Tuning a nanobody to the surface of a cupin protein

The surface this nanobody covers belongs to a cupin domain-containing protein from Solirubrobacterales. It takes in several β-strands bearing threonines, aromatic residues and histidines, two loops with acidic side chains, and an arginine-rich tail near the C terminus. All structures and binding outcomes described here come from computation, and none has been measured.

Target sequence: MRWDDQEFTEVRPGIFGATIDSDQLTVTVYRYEPGCAWETHEHPEDQVTFIAEGGTVDFVVDGRPAPMSAGELAVIPGGVPHSATVAADGERVISVNVWRLRSRTP

Starting nanobody sequence: QVKLEESGGGLVQAGGSLRLSCAASGSTSSIRIMGWFRQAPGKEREFVADILTISGITYYADSVKGRFTIYRDNYKNTVYLQMNSLKPEDTAVYYCNALDVLFEEYYWGQGTQVTVSS

Co-folded model of the target and the binder:
Amino acid sequence: MRWDDQEFTEVRPGIFGATIDSDQLTVTVYRYEPGCAWETHEHPEDQVTFIAEGGTVDFVVDGRPAPMSAGELAVIPGGVPHSATVAADGERVISVNVWRLRSRTP
Amino acid sequence: QVKLEESGGGLVQAGGSLRLSCAASGSTSSIRIMGWFRQAPGKEREFVADILTISGITYYADSVKGRFTIYRDNYKNTVYLQMNSLKPEDTAVYYCNALDVLFEEYYWGQGTQVTVSS
Repeated sequence: MRWDDQEFTEVRPGIFGATIDSDQLTVTVYRYEPGCAWETHEHPEDQVTFIAEGGTVDFVVDGRPAPMSAGELAVIPGGVPHSATVAADGERVISVNVWRLRSRTP
Repeated sequence: QVKLEESGGGLVQAGGSLRLSCAASGSTSSIRIMGWFRQAPGKEREFVADILTISGITYYADSVKGRFTIYRDNYKNTVYLQMNSLKPEDTAVYYCNALDVLFEEYYWGQGTQVTVSS
């Protein structure tokens, strides 16, 4: 399968996403257009983020700049605040996230 | 974009049963977890049970295992919590929640009161 054959939904202005599911994992693919922003948010699930194509996503993770470009991977641990922007003069970015879905027990 | 409405709470004698319902409406296609938390007065909200919407895998807090069962209906927009062998310690406001993985957002209902009298 190809990322560009998926059915995308606009989740924020200029950010489009698609899901690919299995019994044990959910994958989200995001297309970030130049000038987009995803505000700071958090969730209890760990997230593996991989930048597959294009320019740089200017992530901020736990209040610290963490720019990521094609070929880079990161784990954003559950509960850690994060945000994402792509510069208006930047390039479109394709990211792939992997989620192990599990509700948190205290 | 997603609204959760709980129902089925009430007053019940210890040893009795209740079934809670949570109906999800709106843009539900990327919801991947639905479940229940509860909060007793003066306590932190605690996990009760959840279900993964694709696989149907369920998880339970130790305090409710064997007494509570979470399941979804045929059209999959409603989740239920069957609560059997209720104890006074189960008295709490029960909140439905759901995770939309695409928007990366958790949604919460307004809560439904469950009161178990001795």

Residues are numbered sequentially along each chain, without an antibody numbering scheme. The nanobody, or binder, meets the target mainly through three loops, CDR1, CDR2 and CDR3. Each design makes two changes to the running best, which at first is the starting sequence.

The first design changes CDR2 with L52V and Y59L. The binder's Leu52 lies against the target's Leu101, and its Tyr59 packs against and hydrogen-bonds to the target's Arg102. The design scores about level with the running best, which stays in place. Val52 still reaches Leu101, Leu59 moves to the target's Ser103, and the binder's Asp50 picks up a salt bridge to Arg102, perhaps offsetting the lost hydrogen bond.

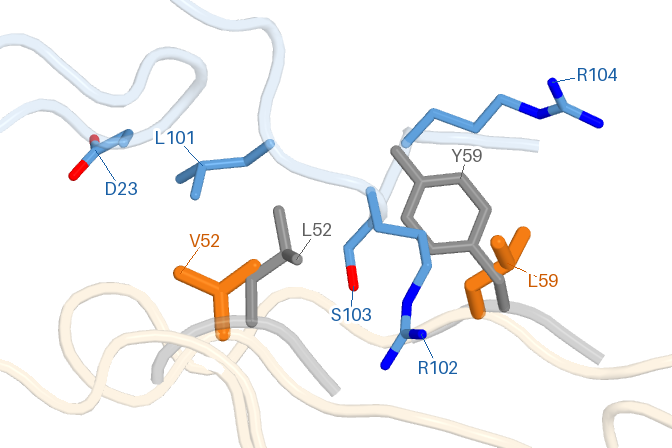
L52V and Y59L near the target's Leu101, Arg102 and Ser103, with old side chains gray, new ones orange and target residues blue. Only one of the repeated predictions is pictured each time, with dashes for its possible hydrogen bonds; the text follows the consensus of the predictions, so the two can differ.

Next come L52Y and L102P. While Leu52 touches the target's Leu101, the binder's Leu102, in CDR3, nestles against target residues Val11, Gly17, Ala18, Thr19 and Tyr30. The result is a poorer predicted binder. Tyr52 keeps its contact, but Pro102 retains only a backbone hydrogen bond to Tyr30. Proline's short ring probably cannot cover the patch that leucine fills.

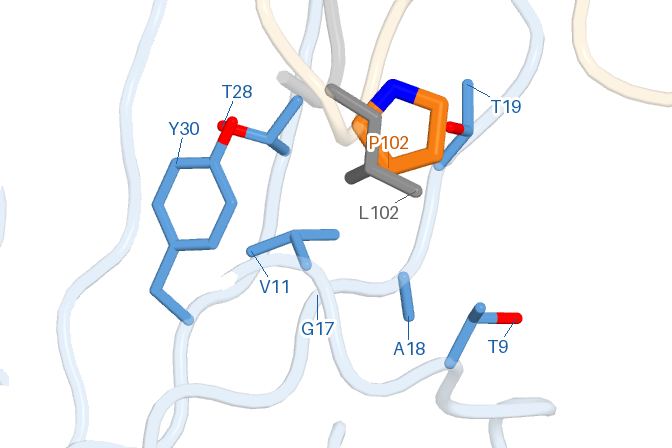
L102P beside the target's Val11, Gly17, Ala18, Thr19 and Tyr30.

L102Y and E104S alter that same leucine and the binder's Glu104, which hydrogen-bonds to the target's Tyr30, His41 and His43 and lies against its Trp38 and Trp99. This design scores far below the running best and has no reliable docked position. Tyrosine may be too bulky, or serine too short to reach the polar partners, but the two effects cannot be separated.

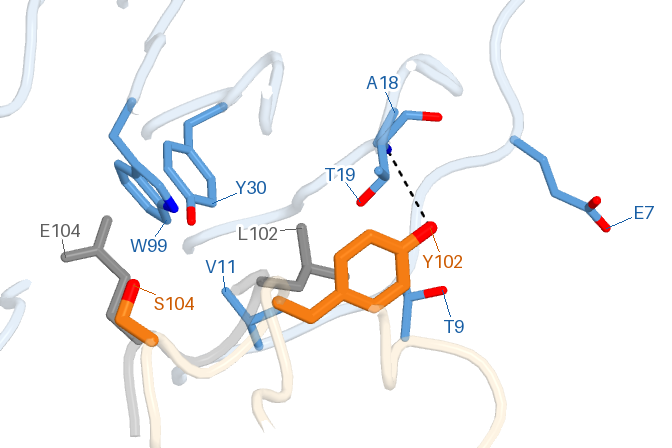
L102Y and E104S with the target's Val11, Thr19, Tyr30 and Trp99.

Another design pairs I57Y in CDR2 with F103Q in CDR3. The binder's Ile57 has no consistent contact, and its Phe103 rests on the target's Thr9 and Val11. It is a better predicted binder and becomes the running best, carrying both changes forward. Tyr57 reaches the target's Gln24 and makes a backbone hydrogen bond to its Arg102. Gln103 stays on Val11 and hydrogen-bonds to the target's Arg12, although the binder's Glu105 loses its salt bridge there. An amide may suit this partly polar edge better than a phenyl ring, but either change could explain the gain.

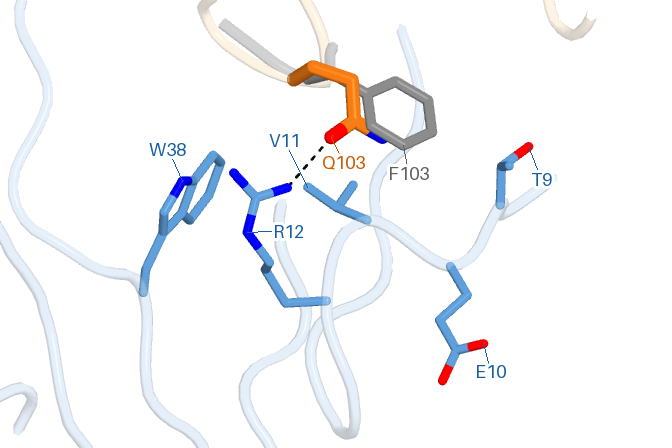
F103Q among the target's Thr9, Val11 and Arg12.

Q103P and E104P put consecutive prolines into CDR3. They replace the glutamine bonded to the target's Arg12 and the glutamate now bonded to its Tyr30, His41, Gln47 and His82. The design is a much poorer predicted binder, and no dependable model of the complex emerges. Proline side chains cannot form these hydrogen bonds, and two in a row may also distort the loop.

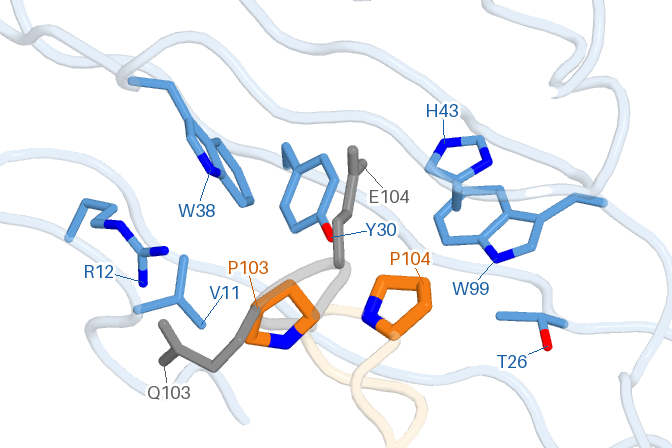
Q103P and E104P near the target's Arg12, Tyr30, Trp38 and Trp99.

With Y59F and L102V, the binder's Tyr59, lying on the target's Arg102, loses its hydroxyl, and the leucine spanning the target's Gly17, Ala18, Thr19, Thr28 and Tyr30 is shortened. The pair scores well below the running best. Phe59 keeps its contact, whereas Val102 no longer packs against Thr28 or Tyr30. The shorter branch probably leaves the patch underfilled.

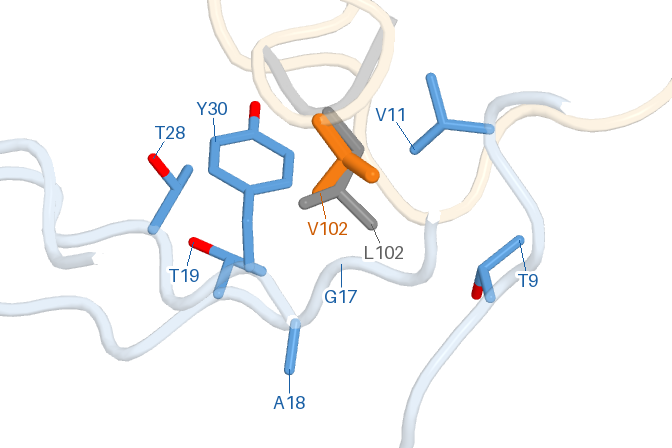
L102V facing the target's Gly17, Ala18, Thr19, Thr28 and Tyr30.

L52E and Y57A return to CDR2, where Leu52 touches the target's Leu101 and Arg102, and Tyr57 touches its Gln24. Predicted binding is essentially unchanged, and the running best is retained. Glu52 forms a salt bridge with Arg102, and Ala57 keeps the backbone hydrogen bond to that arginine. Either the tyrosine ring contributes little or the new charge pair makes up for it.

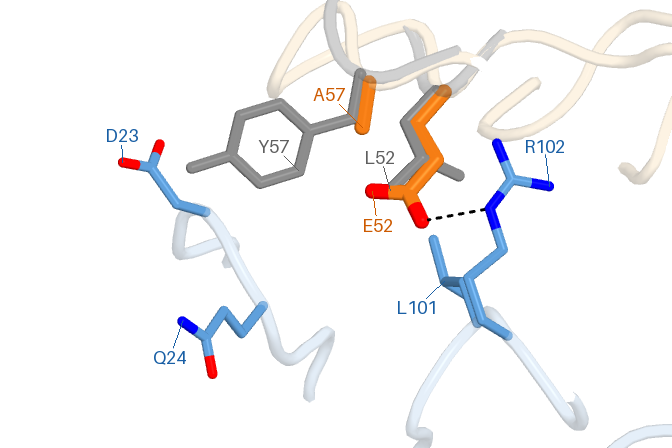
L52E and Y57A near the target's Gln24, Leu101 and Arg102.

The following design combines D50W and V101T. The binder's Asp50, in CDR2, pairs with the target's Arg102, and its Val101, in CDR3, sits on the target's Thr26 and Thr28. A much poorer predicted binder results. The nanobody shifts on the surface, and Trp50 takes over the target's Leu101 from the binder's Ile33 and Leu52. Thr101 leaves the threonines for the target's Trp99. The large indole may force this shift, though a hydroxyl in valine's nonpolar seat could also contribute.

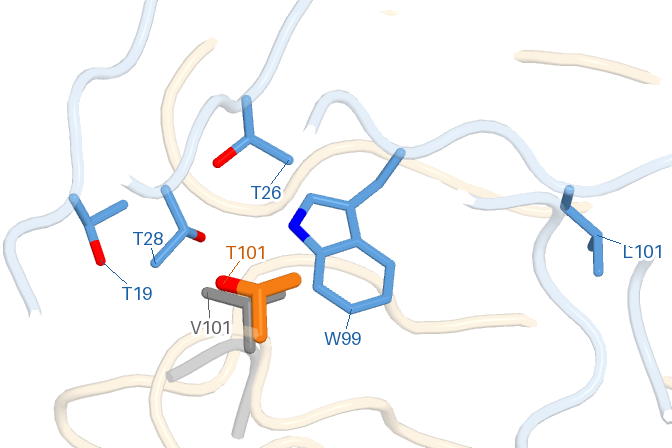
V101T with the target's Thr26, Thr28 and Trp99.

L102F and Y106H both fall in CDR3. Leu102 covers the patch around the target's Ala18, while the binder's Tyr106 rests on the target's Pro44 and Glu45 and hydrogen-bonds to the latter. The design scores far below the running best, with no trustworthy placement on the target. As with tyrosine, a ring at position 102 may not fit, and histidine at 106 may fall short of Glu45.

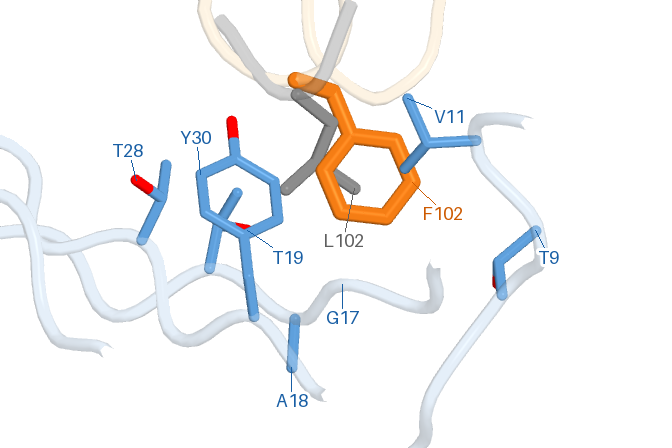
L102F beside the target's Ala18, Thr19, Thr28 and Tyr30.

Q103P appears again, now with E104R. The binder's Gln103 contacts the target's Val11 and Arg12, and its Glu104 bonds to the polar cluster around the target's His41. This is a poorer predicted binder. Pro103 lies against the target's Val11 and Trp38, while Arg104 abandons the cluster for a salt bridge to the target's Glu45 and hydrogen bonds to its Thr26 and backbone. The loss is smaller than with the double proline, so arginine is the better tolerated at 104 in this setting, perhaps because it finds other partners.

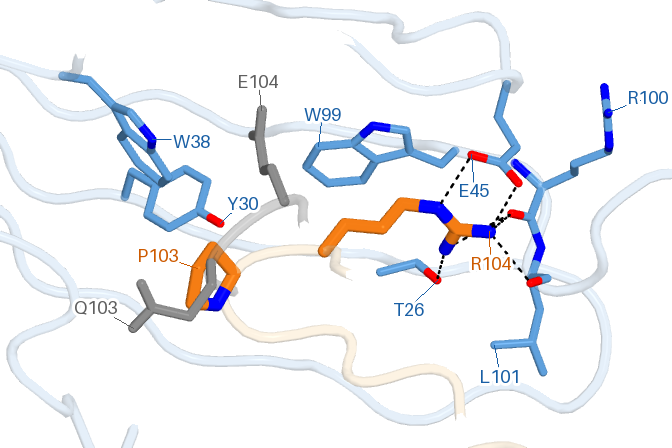
Q103P and E104R with the target's Thr26, Trp38, Glu45 and Trp99.

Y59F is then paired with L99G. The binder's Tyr59 lies on the target's Arg102, and its Leu99, in CDR3, leans on the target's Trp99. The design scores above the running best and replaces it, so both changes are kept. Phe59 only grazes the target's Arg104, and Gly99 has no lasting contact. Elsewhere, the target's Ser103 gains packing from the binder's Ile33 and framework Phe37, and its backbone hydrogen-bonds to the binder's Asp50, which gives up Arg102. The smaller side chains may let the target's tail settle differently, though neither change can be credited alone. The gain also points to L102V as the likelier problem in the earlier Y59F design.

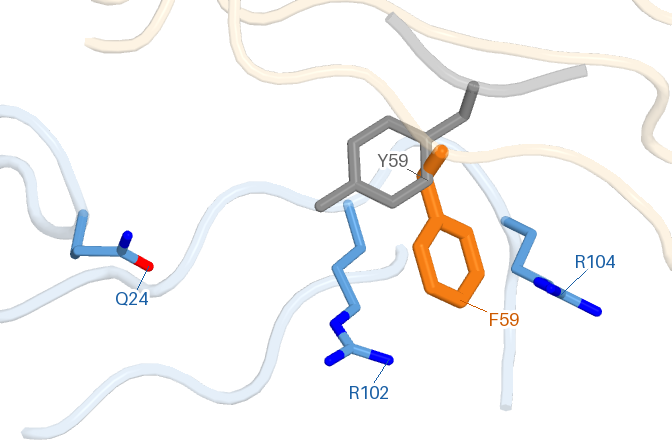
Y59F near the target's Gln24, Arg102 and Arg104.

F59I and Q103R replace the phenylalanine that brushes the target's Arg104 and the glutamine bonded to its Arg12. The design is a far poorer predicted binder. Ile59 touches the target's Arg102, and the binder's Ile33 loses two contacts with the tail. The binder's Arg103 stays on the target's Val11 without bonding to Arg12, and repulsion between these arginines is a plausible cost.

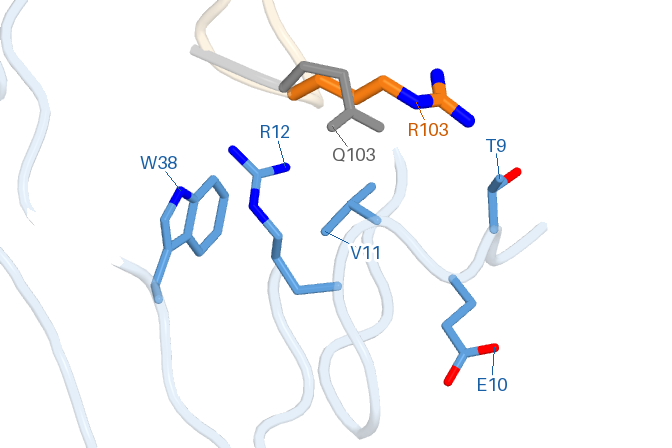
Q103R beside the target's Glu10, Val11 and Arg12.

The next changes are I33L and V101G. Ile33, in CDR1, contacts the target's tail from Leu101 to Ser103, and the binder's Val101 packs against the target's Thr26, Thr28 and Trp99. Together they score far below the running best. Leu33 loses Ser103, and Gly101 hardly meets the surface. Removing valine's side chain probably leaves a gap and loosens CDR3.

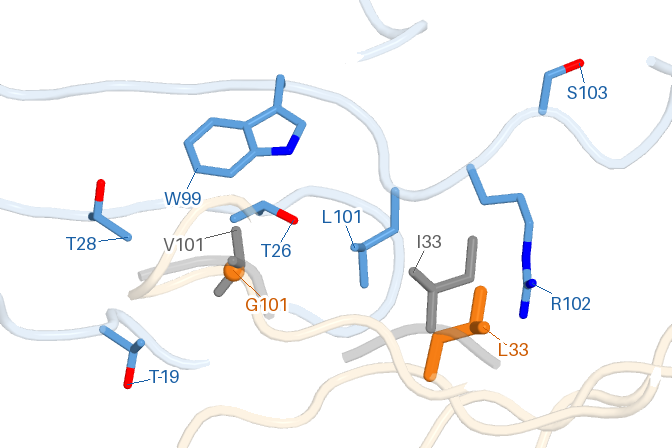
I33L and V101G with the target's Thr26, Thr28, Trp99 and Ser103.

In S55R and Y106N, the CDR2 serine being replaced hydrogen-bonds to the backbone of the target's Asp23. The tyrosine touches the target's Pro44, Glu45 and Ser103 and hydrogen-bonds to Glu45 and the backbone of its Arg102. The outcome is a much poorer predicted binder. Arg55 gains a salt bridge to Asp23, but Asn106 keeps only Pro44. An exposed charge pair seems unable to repay the loss of tyrosine's link between loop and tail.

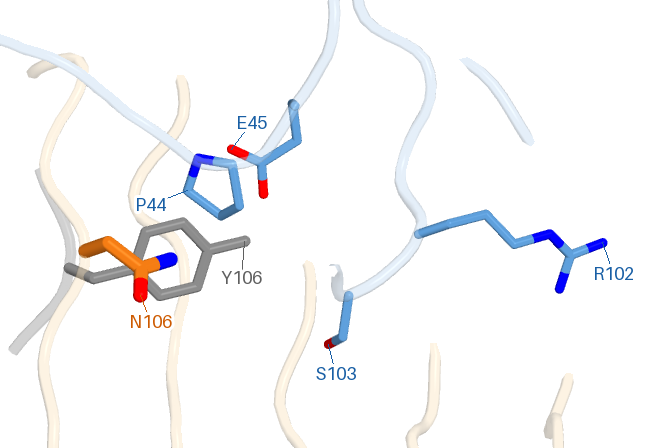
Y106N near the target's Pro44, Glu45, Arg102 and Ser103.

F59L and Y106F alter the binder's faint contact with the target's Arg104 and remove the hydroxyl from the tyrosine bonded to its Glu45 and Arg102. This design scores well below the running best. Leu59 packs against Arg104, and Phe106 against the target's His43, Pro44, Glu45 and Trp99, but both hydrogen bonds are gone. Since leucine at 59 appeared in a design that held level, the missing hydroxyl is the likelier cause.

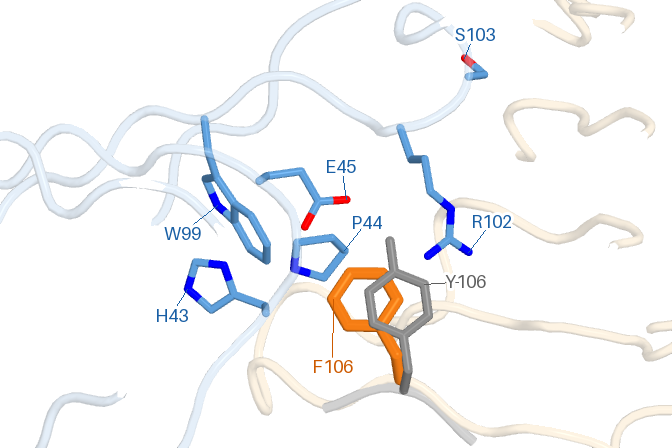
Y106F among the target's His43, Pro44, Glu45 and Trp99.

L52R and Y57I act on CDR2, where Leu52 rests on the target's Leu101 and Tyr57 now only skims its Gln24. The design proves a far poorer predicted binder. Arg52 hydrogen-bonds to the target's Thr26 and the backbone of Leu101, and Ile57 meets its Asp23, but the binder's Asp50 and Ser55 lose their bonds to the target backbone. Valine and glutamate were tolerated at 52, so a long, positive side chain may disturb the arginine-rich tail.

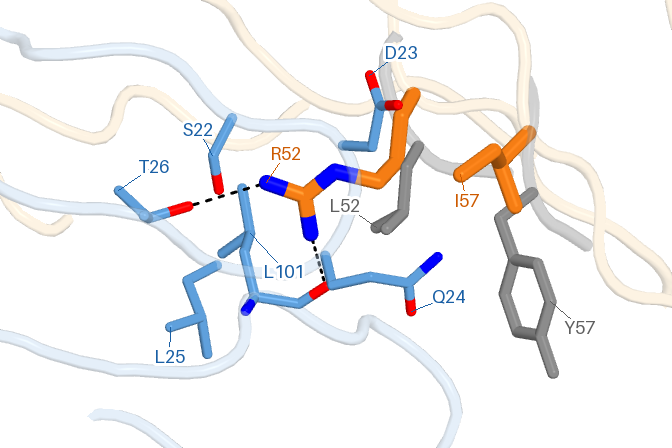
L52R and Y57I near the target's Asp23, Gln24, Thr26 and Leu101.

F59Y restores the original tyrosine at the light contact with the target's Arg104, while E104P replaces the glutamate bonded to the target's Tyr30, His41 and Gln47. The design falls far below the running best. Tyr59 packs against Arg104, and Pro104 keeps only nonpolar contacts with the target's Trp38 and Trp99. Losing the hydrogen-bond network is the probable main cost.

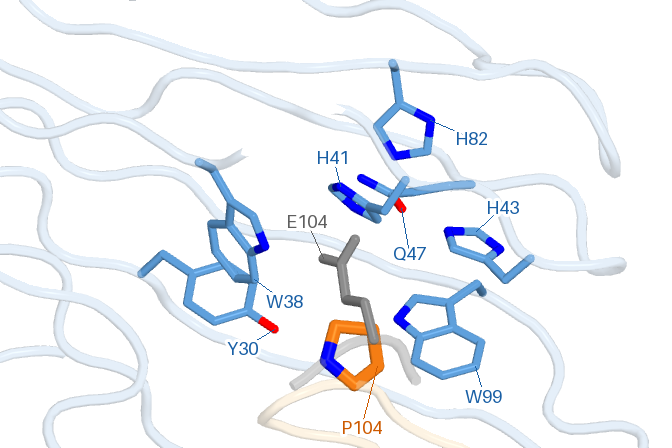
E104P with the target's Tyr30, Trp38, His41, Gln47 and Trp99.

D50Y and L102P replace the aspartate that hydrogen-bonds to the target's Ser103 and the leucine covering its Gly17, Ala18, Thr19 and Thr28. This is a much poorer predicted binder, whose position on the target is uncertain. A ring at 50 may crowd the tail, while proline at 102 probably gives up packing as before.

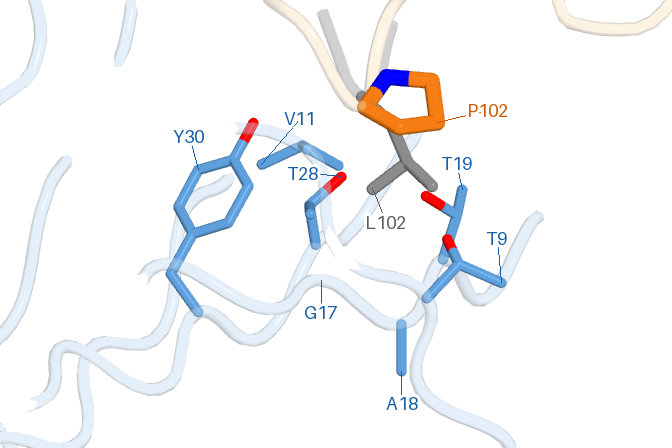
L102P facing the target's Gly17, Ala18, Thr19 and Thr28.

R32Y and Y106E involve CDR1 and CDR3. The binder's Arg32 forms a salt bridge with the target's Asp21 and a hydrogen bond with its Thr19, and Tyr106 links the target's Glu45 to the tail. The design scores far below the running best and yields no credible docked arrangement. Tyrosine cannot supply the salt bridge, and glutamate at 106 would face a like charge, so either could be responsible.

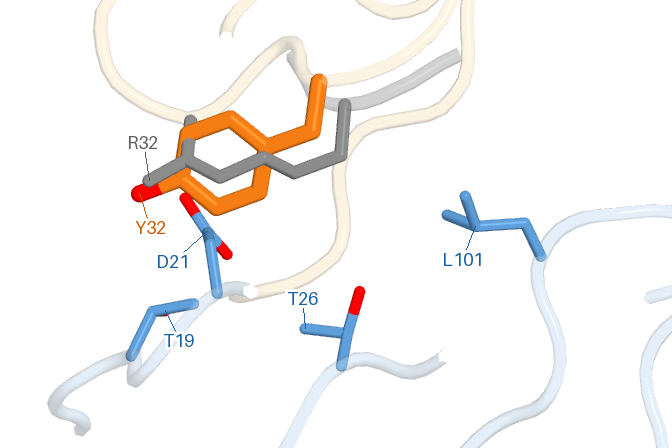
R32Y near the target's Thr19, Asp21, Thr26 and Leu101.

The overall best design carries I57Y, Y59F, L99G and F103Q. It is a better predicted binder than the starting nanobody, and its modelled interface is moderately confident.

Final sequence: QVKLEESGGGLVQAGGSLRLSCAASGSTSSIRIMGWFRQAPGKEREFVADILTISGYTFYADSVKGRFTIYRDNYKNTVYLQMNSLKPEDTAVYYCNAGDVLQEEYYWGQGTQVTVSS

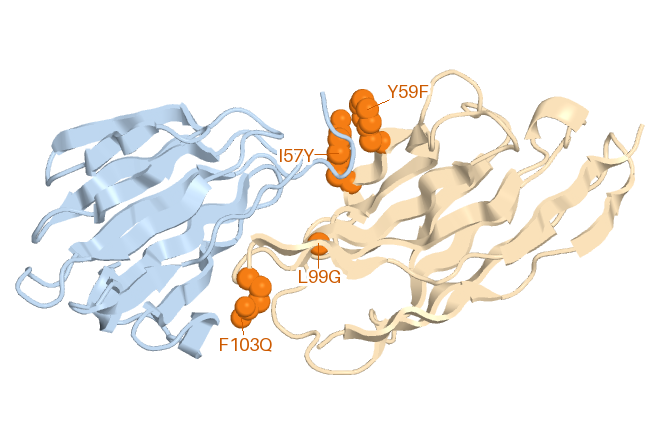
The final complex, with the target pale blue, the binder pale orange and side chains that differ from the start as orange spheres.

Because the changes came in pairs, the preferences at single positions are inferences. The predictions favor an interface carried by CDR3. The binder's Val101 supplies a compact nonpolar group for the target's Thr26, Thr28 and Trp99, and its Leu102 fits the patch around the target's Ala18, where designs with shorter or aromatic side chains all score lower. Glu104 supplies a carboxylate for the target's Tyr30, His41 and Gln47, and Tyr106 appears to need both ring and hydroxyl at the target's Pro44 and Glu45. At binder position 103, a neutral amide is favored beside the target's Arg12.

Around this core, the predictions favor keeping the binder's Arg32 opposite the target's Asp21, and Ile33 and Asp50 against the tail, with room left by glycine at 99. Binder positions 52, 57 and 59 allow more variation. The changes to avoid are prolines at 102 to 104, large rings at 50 or 102, arginine at 52 or 103, and any trade of the hydrogen bonds at 104 and 106 for packing alone.